# Shaping a minibinder for a bacterial glutaredoxin domain

The starting design is a 67-residue minibinder that lays its second helix and second strand against a bacterial glutaredoxin domain-containing protein. All structures and binding changes described here are computational predictions rather than experimental observations.

Target sequence: MITVYGMPSCPDCAAVEEQIRGREDFRMVDIGAHVVHLKAFLHLRDTCPEFDEARRMGYAGIPCFVLEDGSVTLDPKDVGLE

Starting binder sequence: EEIYFYFNANSEYFKDEALLLIEGYRVLERFGIDDGDFSWYLTDDGLIVNFRKKDGTYRRFIFYLEQ

The binder's helix supplies most of the nonpolar contact. Its Leu21, Ile22 and Tyr25 cover a target patch that includes Val35, Leu38 and Leu42, while its Ala18 and Leu19 meet the target segment from Gly58 to Ile62. From the strand, binder Phe38 joins the same patch and Trp40 rests against target Met7.

Polar contacts complete the interface. Binder Glu17 and Asp37 form hydrogen bonds to target Ser9 and His34, respectively. Binder Arg26 makes a salt bridge with target Asp46, although it also lies near the like charge of target Arg45.

## The helix face and the neighboring strand

The first candidate combines L19F and R26L, and predicted binding is weaker. Binder Leu19 originally lies along target Gly58, Tyr59 and Ala60, where a rigid ring may fit poorly, and leucine at position 26 cannot keep the salt bridge. The candidate has no reliable placement on the target, so both explanations are inferences from the old contacts.

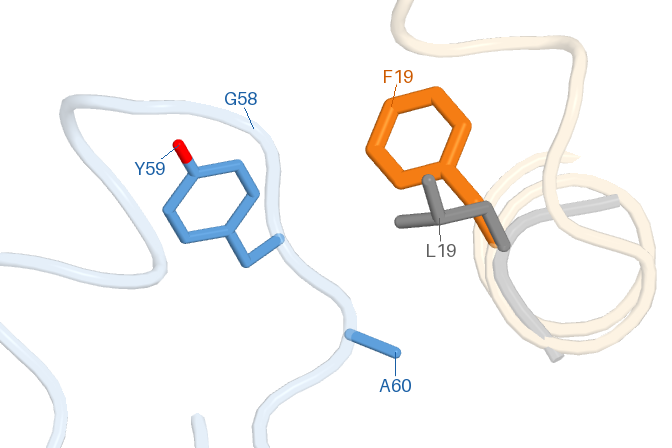
L19F is shown beside target Gly58, Tyr59 and Ala60, with the old side chain gray, the new one orange and target residues blue. Each close-up shows one of several predicted models, with close polar atoms joined by dashes; the text counts only contacts that most of the models share.

Together, Y25V, R26V and F38M are predicted to diminish binding. Binder Tyr25 and Phe38 both cover target Val35 and Leu38, so this candidate gives up aromatic surface as well as the charge that pairs with target Asp46. Either loss could matter, and the new arrangement is uncertain.

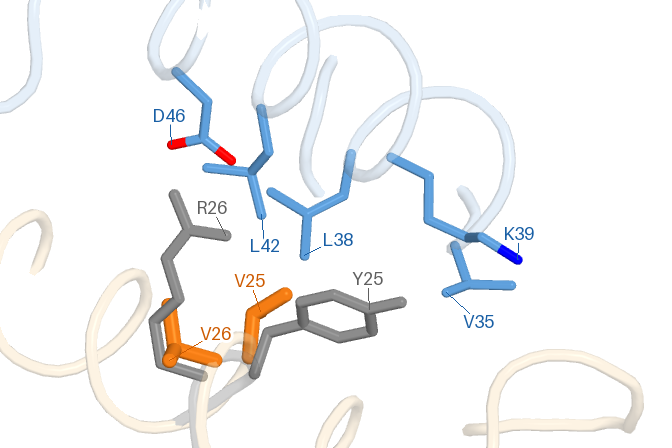
Y25V and R26V are laid onto the earlier design's pose, near target Val35, Leu38, Lys39, Leu42 and Asp46.

With L19F, L21R and R26H, predicted binding is weaker than for the starting design. Binder Leu21 normally touches target Met7 and Leu38, nonpolar neighbors that would offer little compensation for burying an arginine. Histidine, shorter and mostly neutral, is probably a poor substitute for binder Arg26. No dependable complex emerges to test these ideas.

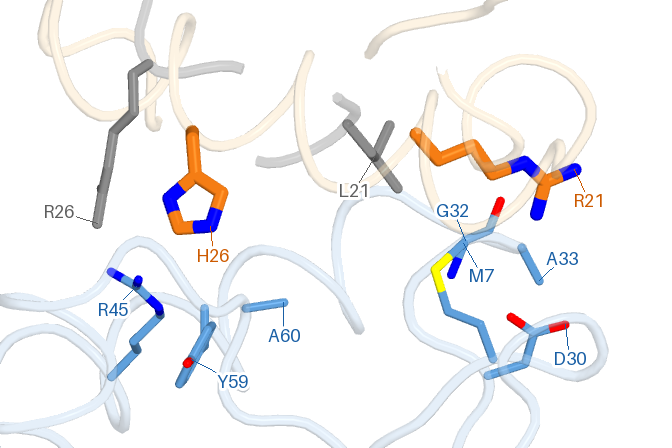
L21R and R26H appear with target residues including Met7, Arg45, Tyr59 and Ala60.

The pair A18W and Y25D is predicted to diminish binding, and leaves the binder's position unresolved. Tryptophan may crowd the spot where binder Ala18 meets target Ile62. Aspartate at position 25 could in principle attract target Lys39, but it cannot cover the surrounding valine and leucines as a ring does.

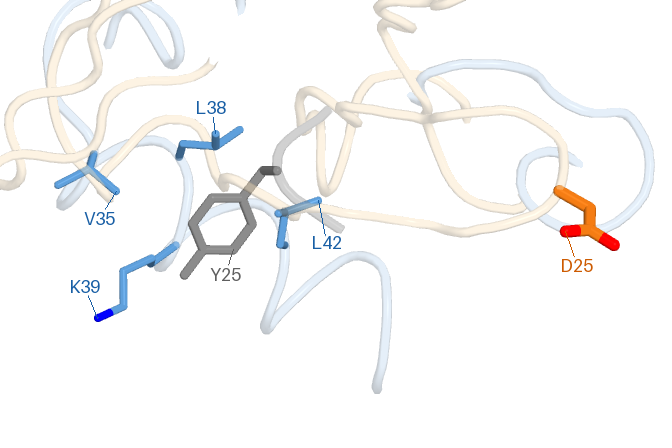
Y25D is superimposed on the earlier design's pose, beside target Val35, Leu38, Lys39 and Leu42.

A candidate carrying A18S, D34R and F38W has weaker predicted binding. It adds a hydroxyl near target Ile62, reverses a loop charge that grazes target Lys39, and enlarges the ring facing target Val35 and Leu38. Buried polarity, repulsion and crowding are all plausible costs, but the modelled complex is too uncertain to distinguish them.

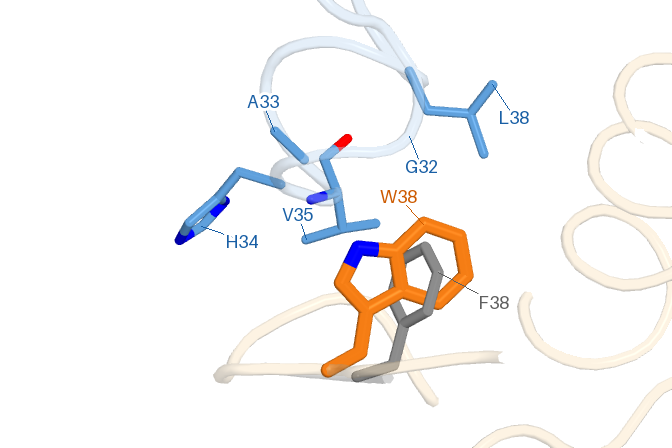
F38W is drawn with target Gly32, Ala33, His34, Val35 and Leu38.

For L21M, D34Y and F38Y, predicted binding is also weaker, with no settled docking geometry. Methionine is more flexible than the leucine that meets target Met7, and tyrosine at binder position 38 brings a hydroxyl toward nonpolar target Val35 and Leu38. Neither effect can be separated from the loop replacement. The starting design remains the best design so far.

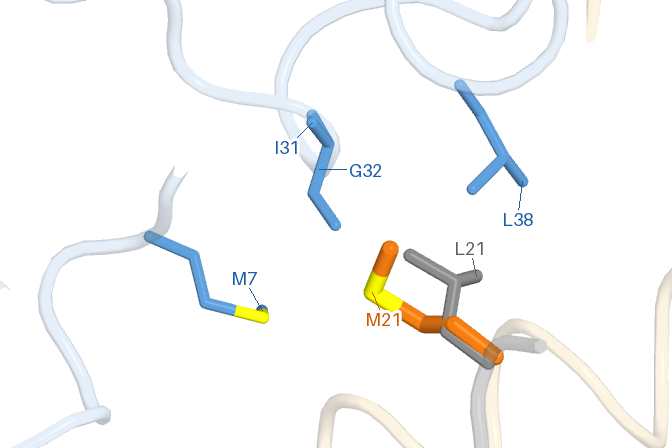
L21M is shown among target Met7, Ile31, Gly32 and Leu38.

The combination I22F, Y25F and F38L is predicted to boost binding. Where binder Ile22 touched target Leu42 and Ala60, Phe22 also reaches Ile31, Leu38, Phe41 and Arg45, suggesting that the ring fills a largely nonpolar pocket more completely. Binder Phe25 keeps the partners that tyrosine had, so those contacts do not need the hydroxyl.

On the strand, the binder's new Leu38 lies against target Ala33, His34 and Val35 and makes a backbone hydrogen bond with Ala33. The binder's loop also engages: Gly36 bonds to the backbone of target Val35, Ile33 touches the same residue, and Asp35 meets target Val36. In exchange, binder Ala18, Leu19 and Leu21 lose their packing with target Ile62, Tyr59 and Met7, respectively. No single replacement can take the credit, and all three are carried forward.

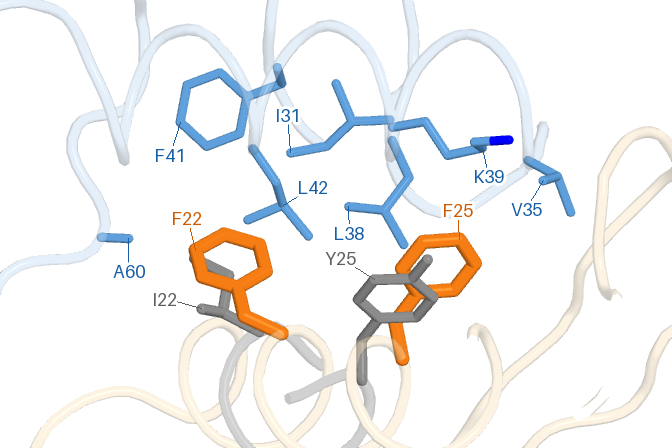
I22F and Y25F are shown against target Ile31, Val35, Leu38, Lys39, Phe41, Leu42 and Ala60.

## The framework behind the interface

When F31I and N50D are added, predicted binding is much weaker. Neither binder Phe31, in the helix, nor Asn50, in the third strand, touches the target consistently, and the candidate cannot be placed with confidence. The contacts do not explain the result, though a disturbance of the binder's own fold is possible.

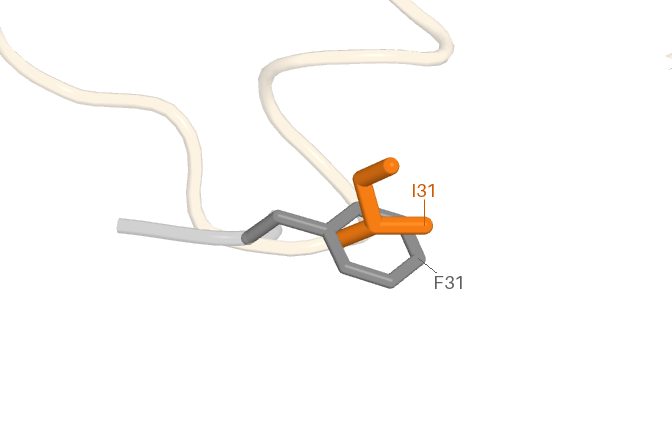
F31I is shown with no target residue close enough to draw.

N10P and F61Y together give stronger predicted binding. These binder positions, in a loop and the fourth strand, have no persistent target contact before or after. Binder Ile33 and Asp35 even lose their packing with target Val35 and Val36, so the contacts offer no explanation. Proline may help by restricting its loop. Both replacements join the best design so far.

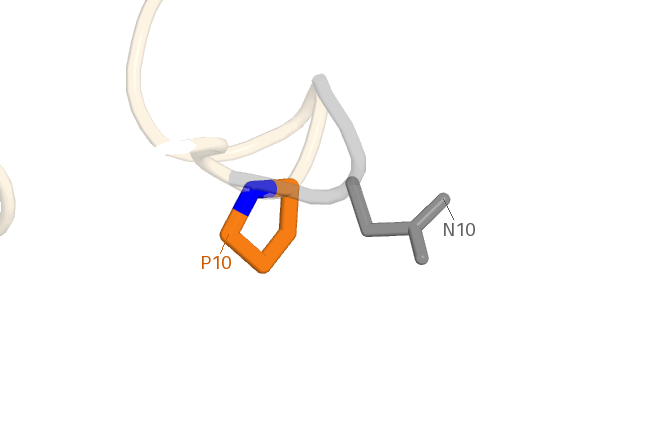
N10P is shown with the old binder laid onto the new pose and no target residue within drawing range.

## The loop, the strand edge and the central patch

D34E with L38M is predicted to diminish binding sharply. Binder position 34 only brushes target Val35 with either side chain. Binder Met38 keeps the backbone bond to target Ala33, but its packing moves from target Ala33 and Val35 to Gly32, His34 and Leu38. Meanwhile, target His34 trades its hydrogen bond with binder Asp37 for one with the Gly36 backbone. This rearranged edge may fit less well, although methionine is not tested alone.

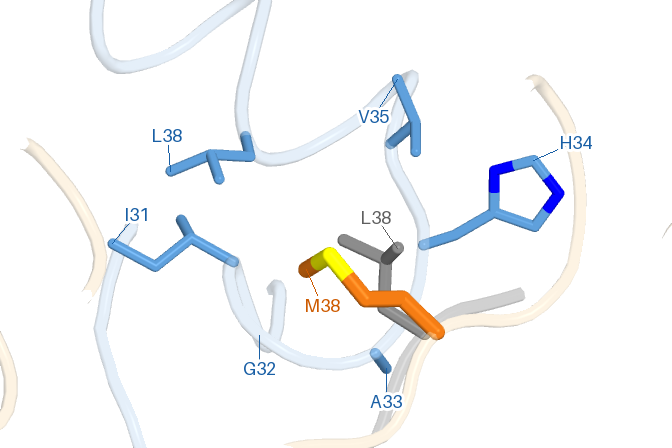
L38M appears beside target residues Ile31 through Val35 and Leu38.

With A18V and F22H, predicted binding is much weaker and the binder's orientation is uncertain. Binder Ala18 has only marginal contact with target Met7 and Ala60 at this stage, whereas Phe22 occupies the pocket. A smaller, polar histidine probably suits that pocket poorly, and valine, which is less favorable in helices than alanine, may add to the cost.

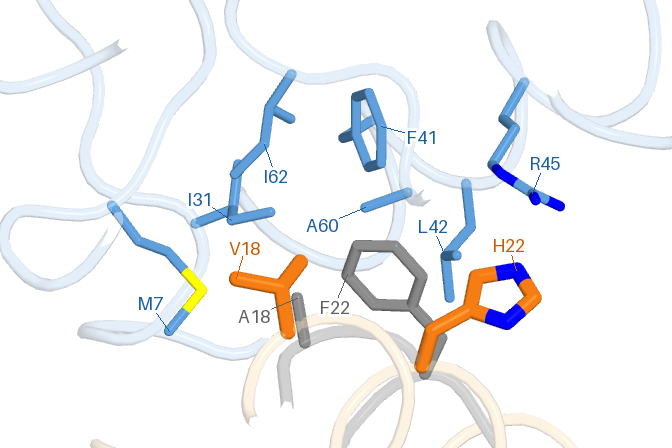
F22H and A18V are drawn with target Met7, Ile31, Phe41, Leu42, Arg45, Ala60 and Ile62.

The loop replacements D34E and D35A give weaker predicted binding. Both positions stay at the fringe of the interface, near target Val35, but binder Ala35 lacks the aspartate's glancing contact with target Lys39. A loose electrostatic attraction may be lost, though so small a contact change is thin evidence.

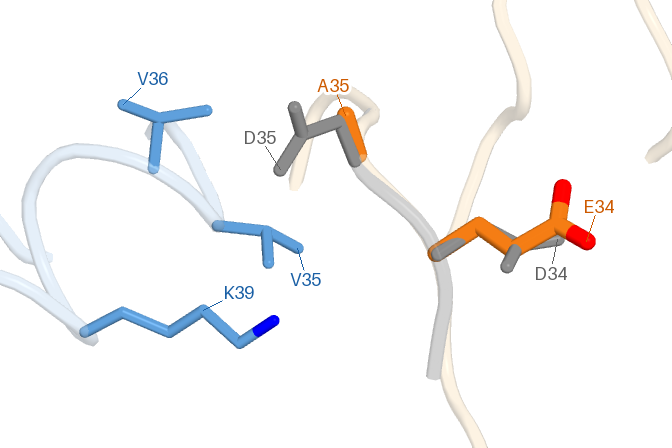
D35A and D34E are shown near target Val35, Val36 and Lys39.

Combining F22G, F25I and D37R is predicted to diminish binding greatly. Glycine leaves the pocket essentially empty, and binder Ile25 retains only target Leu38 among the ring's former partners. Binder Arg37 leans on target His34 without the hydrogen bond that aspartate made, and the strand loses packing with target Gly32 and Ala33. A new salt bridge from binder Glu29 to target Lys39 and renewed contact between binder Leu19 and target Tyr59 apparently cannot compensate.

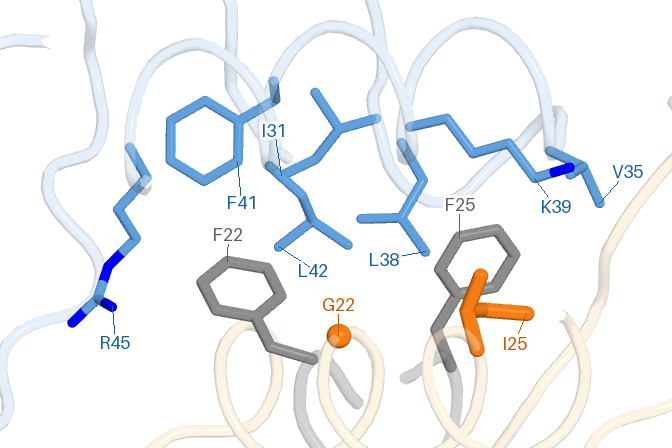
F22G and F25I appear with target Ile31, Val35, Leu38, Lys39, Phe41, Leu42 and Arg45.

For F22Y and R26A, predicted binding is far weaker. Tyrosine may push a hydroxyl into the mostly nonpolar surroundings of binder Phe22. Alanine removes the salt bridge to target Asp46, even as it relieves any repulsion from target Arg45. Without a trustworthy complex or separate tests, their shares remain unknown.

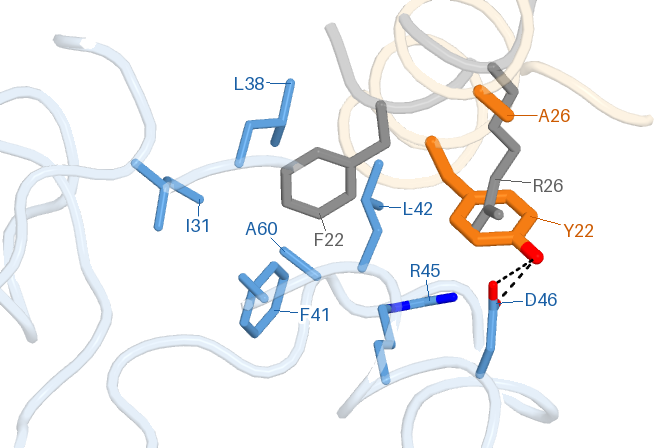
F22Y and R26A are shown with target residues including Ile31, Phe41, Leu42, Arg45 and Asp46.

The candidate with F25I, D35S and G36W has much weaker predicted binding and no well-defined placement. Isoleucine probably covers less of the target helix than binder Phe25, and serine removes a charge near target Lys39. Binder Gly36 may also need glycine's unusual backbone freedom to bond with target Val35, a geometry that tryptophan could resist.

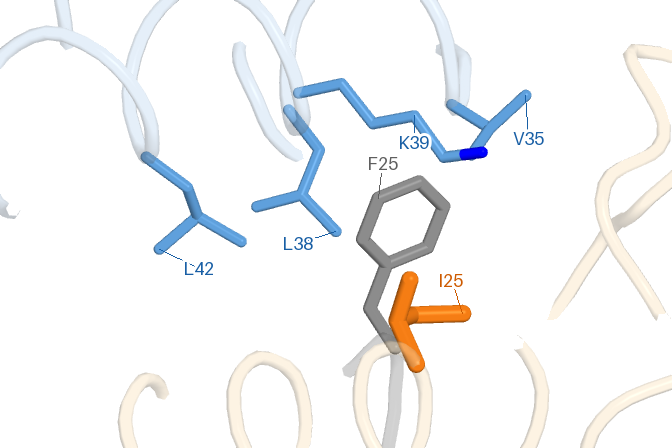
F25I is drawn beside target Val35, Leu38, Lys39 and Leu42.

F22V and F25I together are predicted to diminish binding substantially. Both binder rings normally contact target Leu38 and Leu42, forming a continuous cover over that helix. The new contacts cannot be assigned reliably, but shorter, beta-branched side chains would be expected to reach less of this surface.

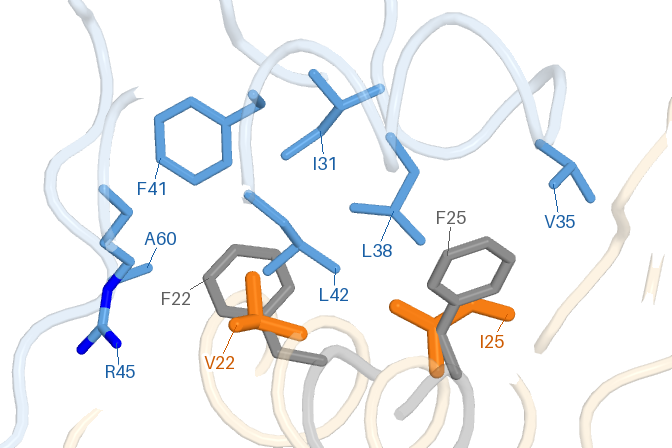
F22V and F25I are shown against target Ile31, Val35, Leu38, Phe41, Leu42, Arg45 and Ala60.

With E17P and D34E, predicted binding is stronger, and both replacements are kept. Binder Glu17 has already lost its steady bond to target Ser9 in the best design so far, and proline adds no contact. Binder Glu34, like the aspartate, only skims target Val35. Elsewhere, binder Ile33 regains its packing with target Val35, while binder Asp37 loses its bond to target His34.

These contacts do not clearly explain the gain. D34E also occurs in two candidates with weaker predicted binding, which hints at a contribution from proline, perhaps through backbone rigidity, but neither replacement is isolated.

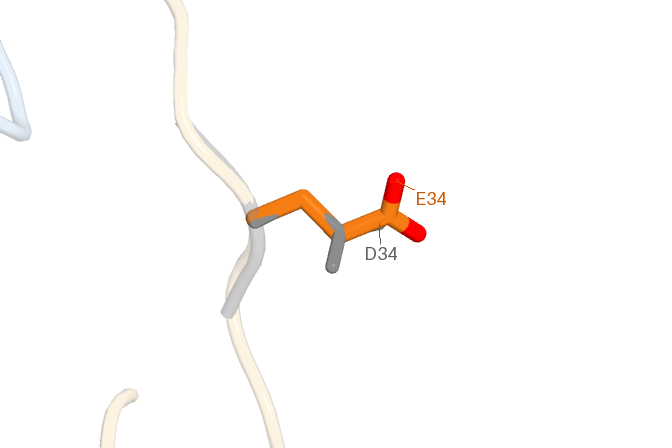
D34E is shown with no target residue near enough to include.

## The assembled interface

The best design overall carries N10P, E17P, I22F, Y25F, D34E, F38L and F61Y. Its predicted binding is much stronger than that of the starting design, and its interface is modelled with confidence.

Final binder sequence: EEIYFYFNAPSEYFKDPALLLFEGFRVLERFGIEDGDLSWYLTDDGLIVNFRKKDGTYRRYIFYLEQ

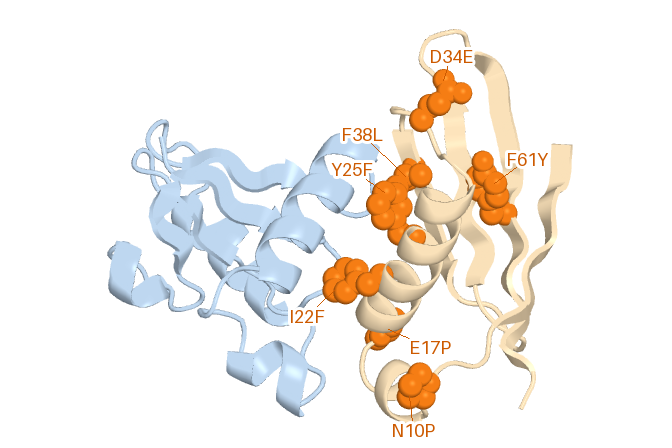
The final complex is shown with the target pale blue, the binder pale orange and side chains that differ from the start as orange spheres.

The predictions favor a helix that presents phenylalanine at binder positions 22 and 25. One ring enters the pocket around target Ile31, Phe41 and Leu42, and the other covers target Val35, Leu38, Lys39 and Leu42. Leucines at binder positions 19 and 21 extend this nonpolar face, and Arg26 supplies a positive partner for target Asp46.

Beside the helix, the favored arrangement has binder Gly36 and Leu38 making backbone hydrogen bonds with target Val35 and Ala33. Nonpolar binder Ile33, Leu38 and Phe51 gather around target Val35, while binder Trp40 covers target Met7 and Gly32. Prolines at binder positions 10 and 17 accompany predicted gains without steady target contact, so the framework also deserves attention.

The predictions argue against smaller or more polar residues in place of binder Phe22, nonaromatic residues at position 25, loss of Arg26, and methionine or larger aromatics at position 38. Because every candidate changes several residues at once, these preferences are best read as patterns across combinations.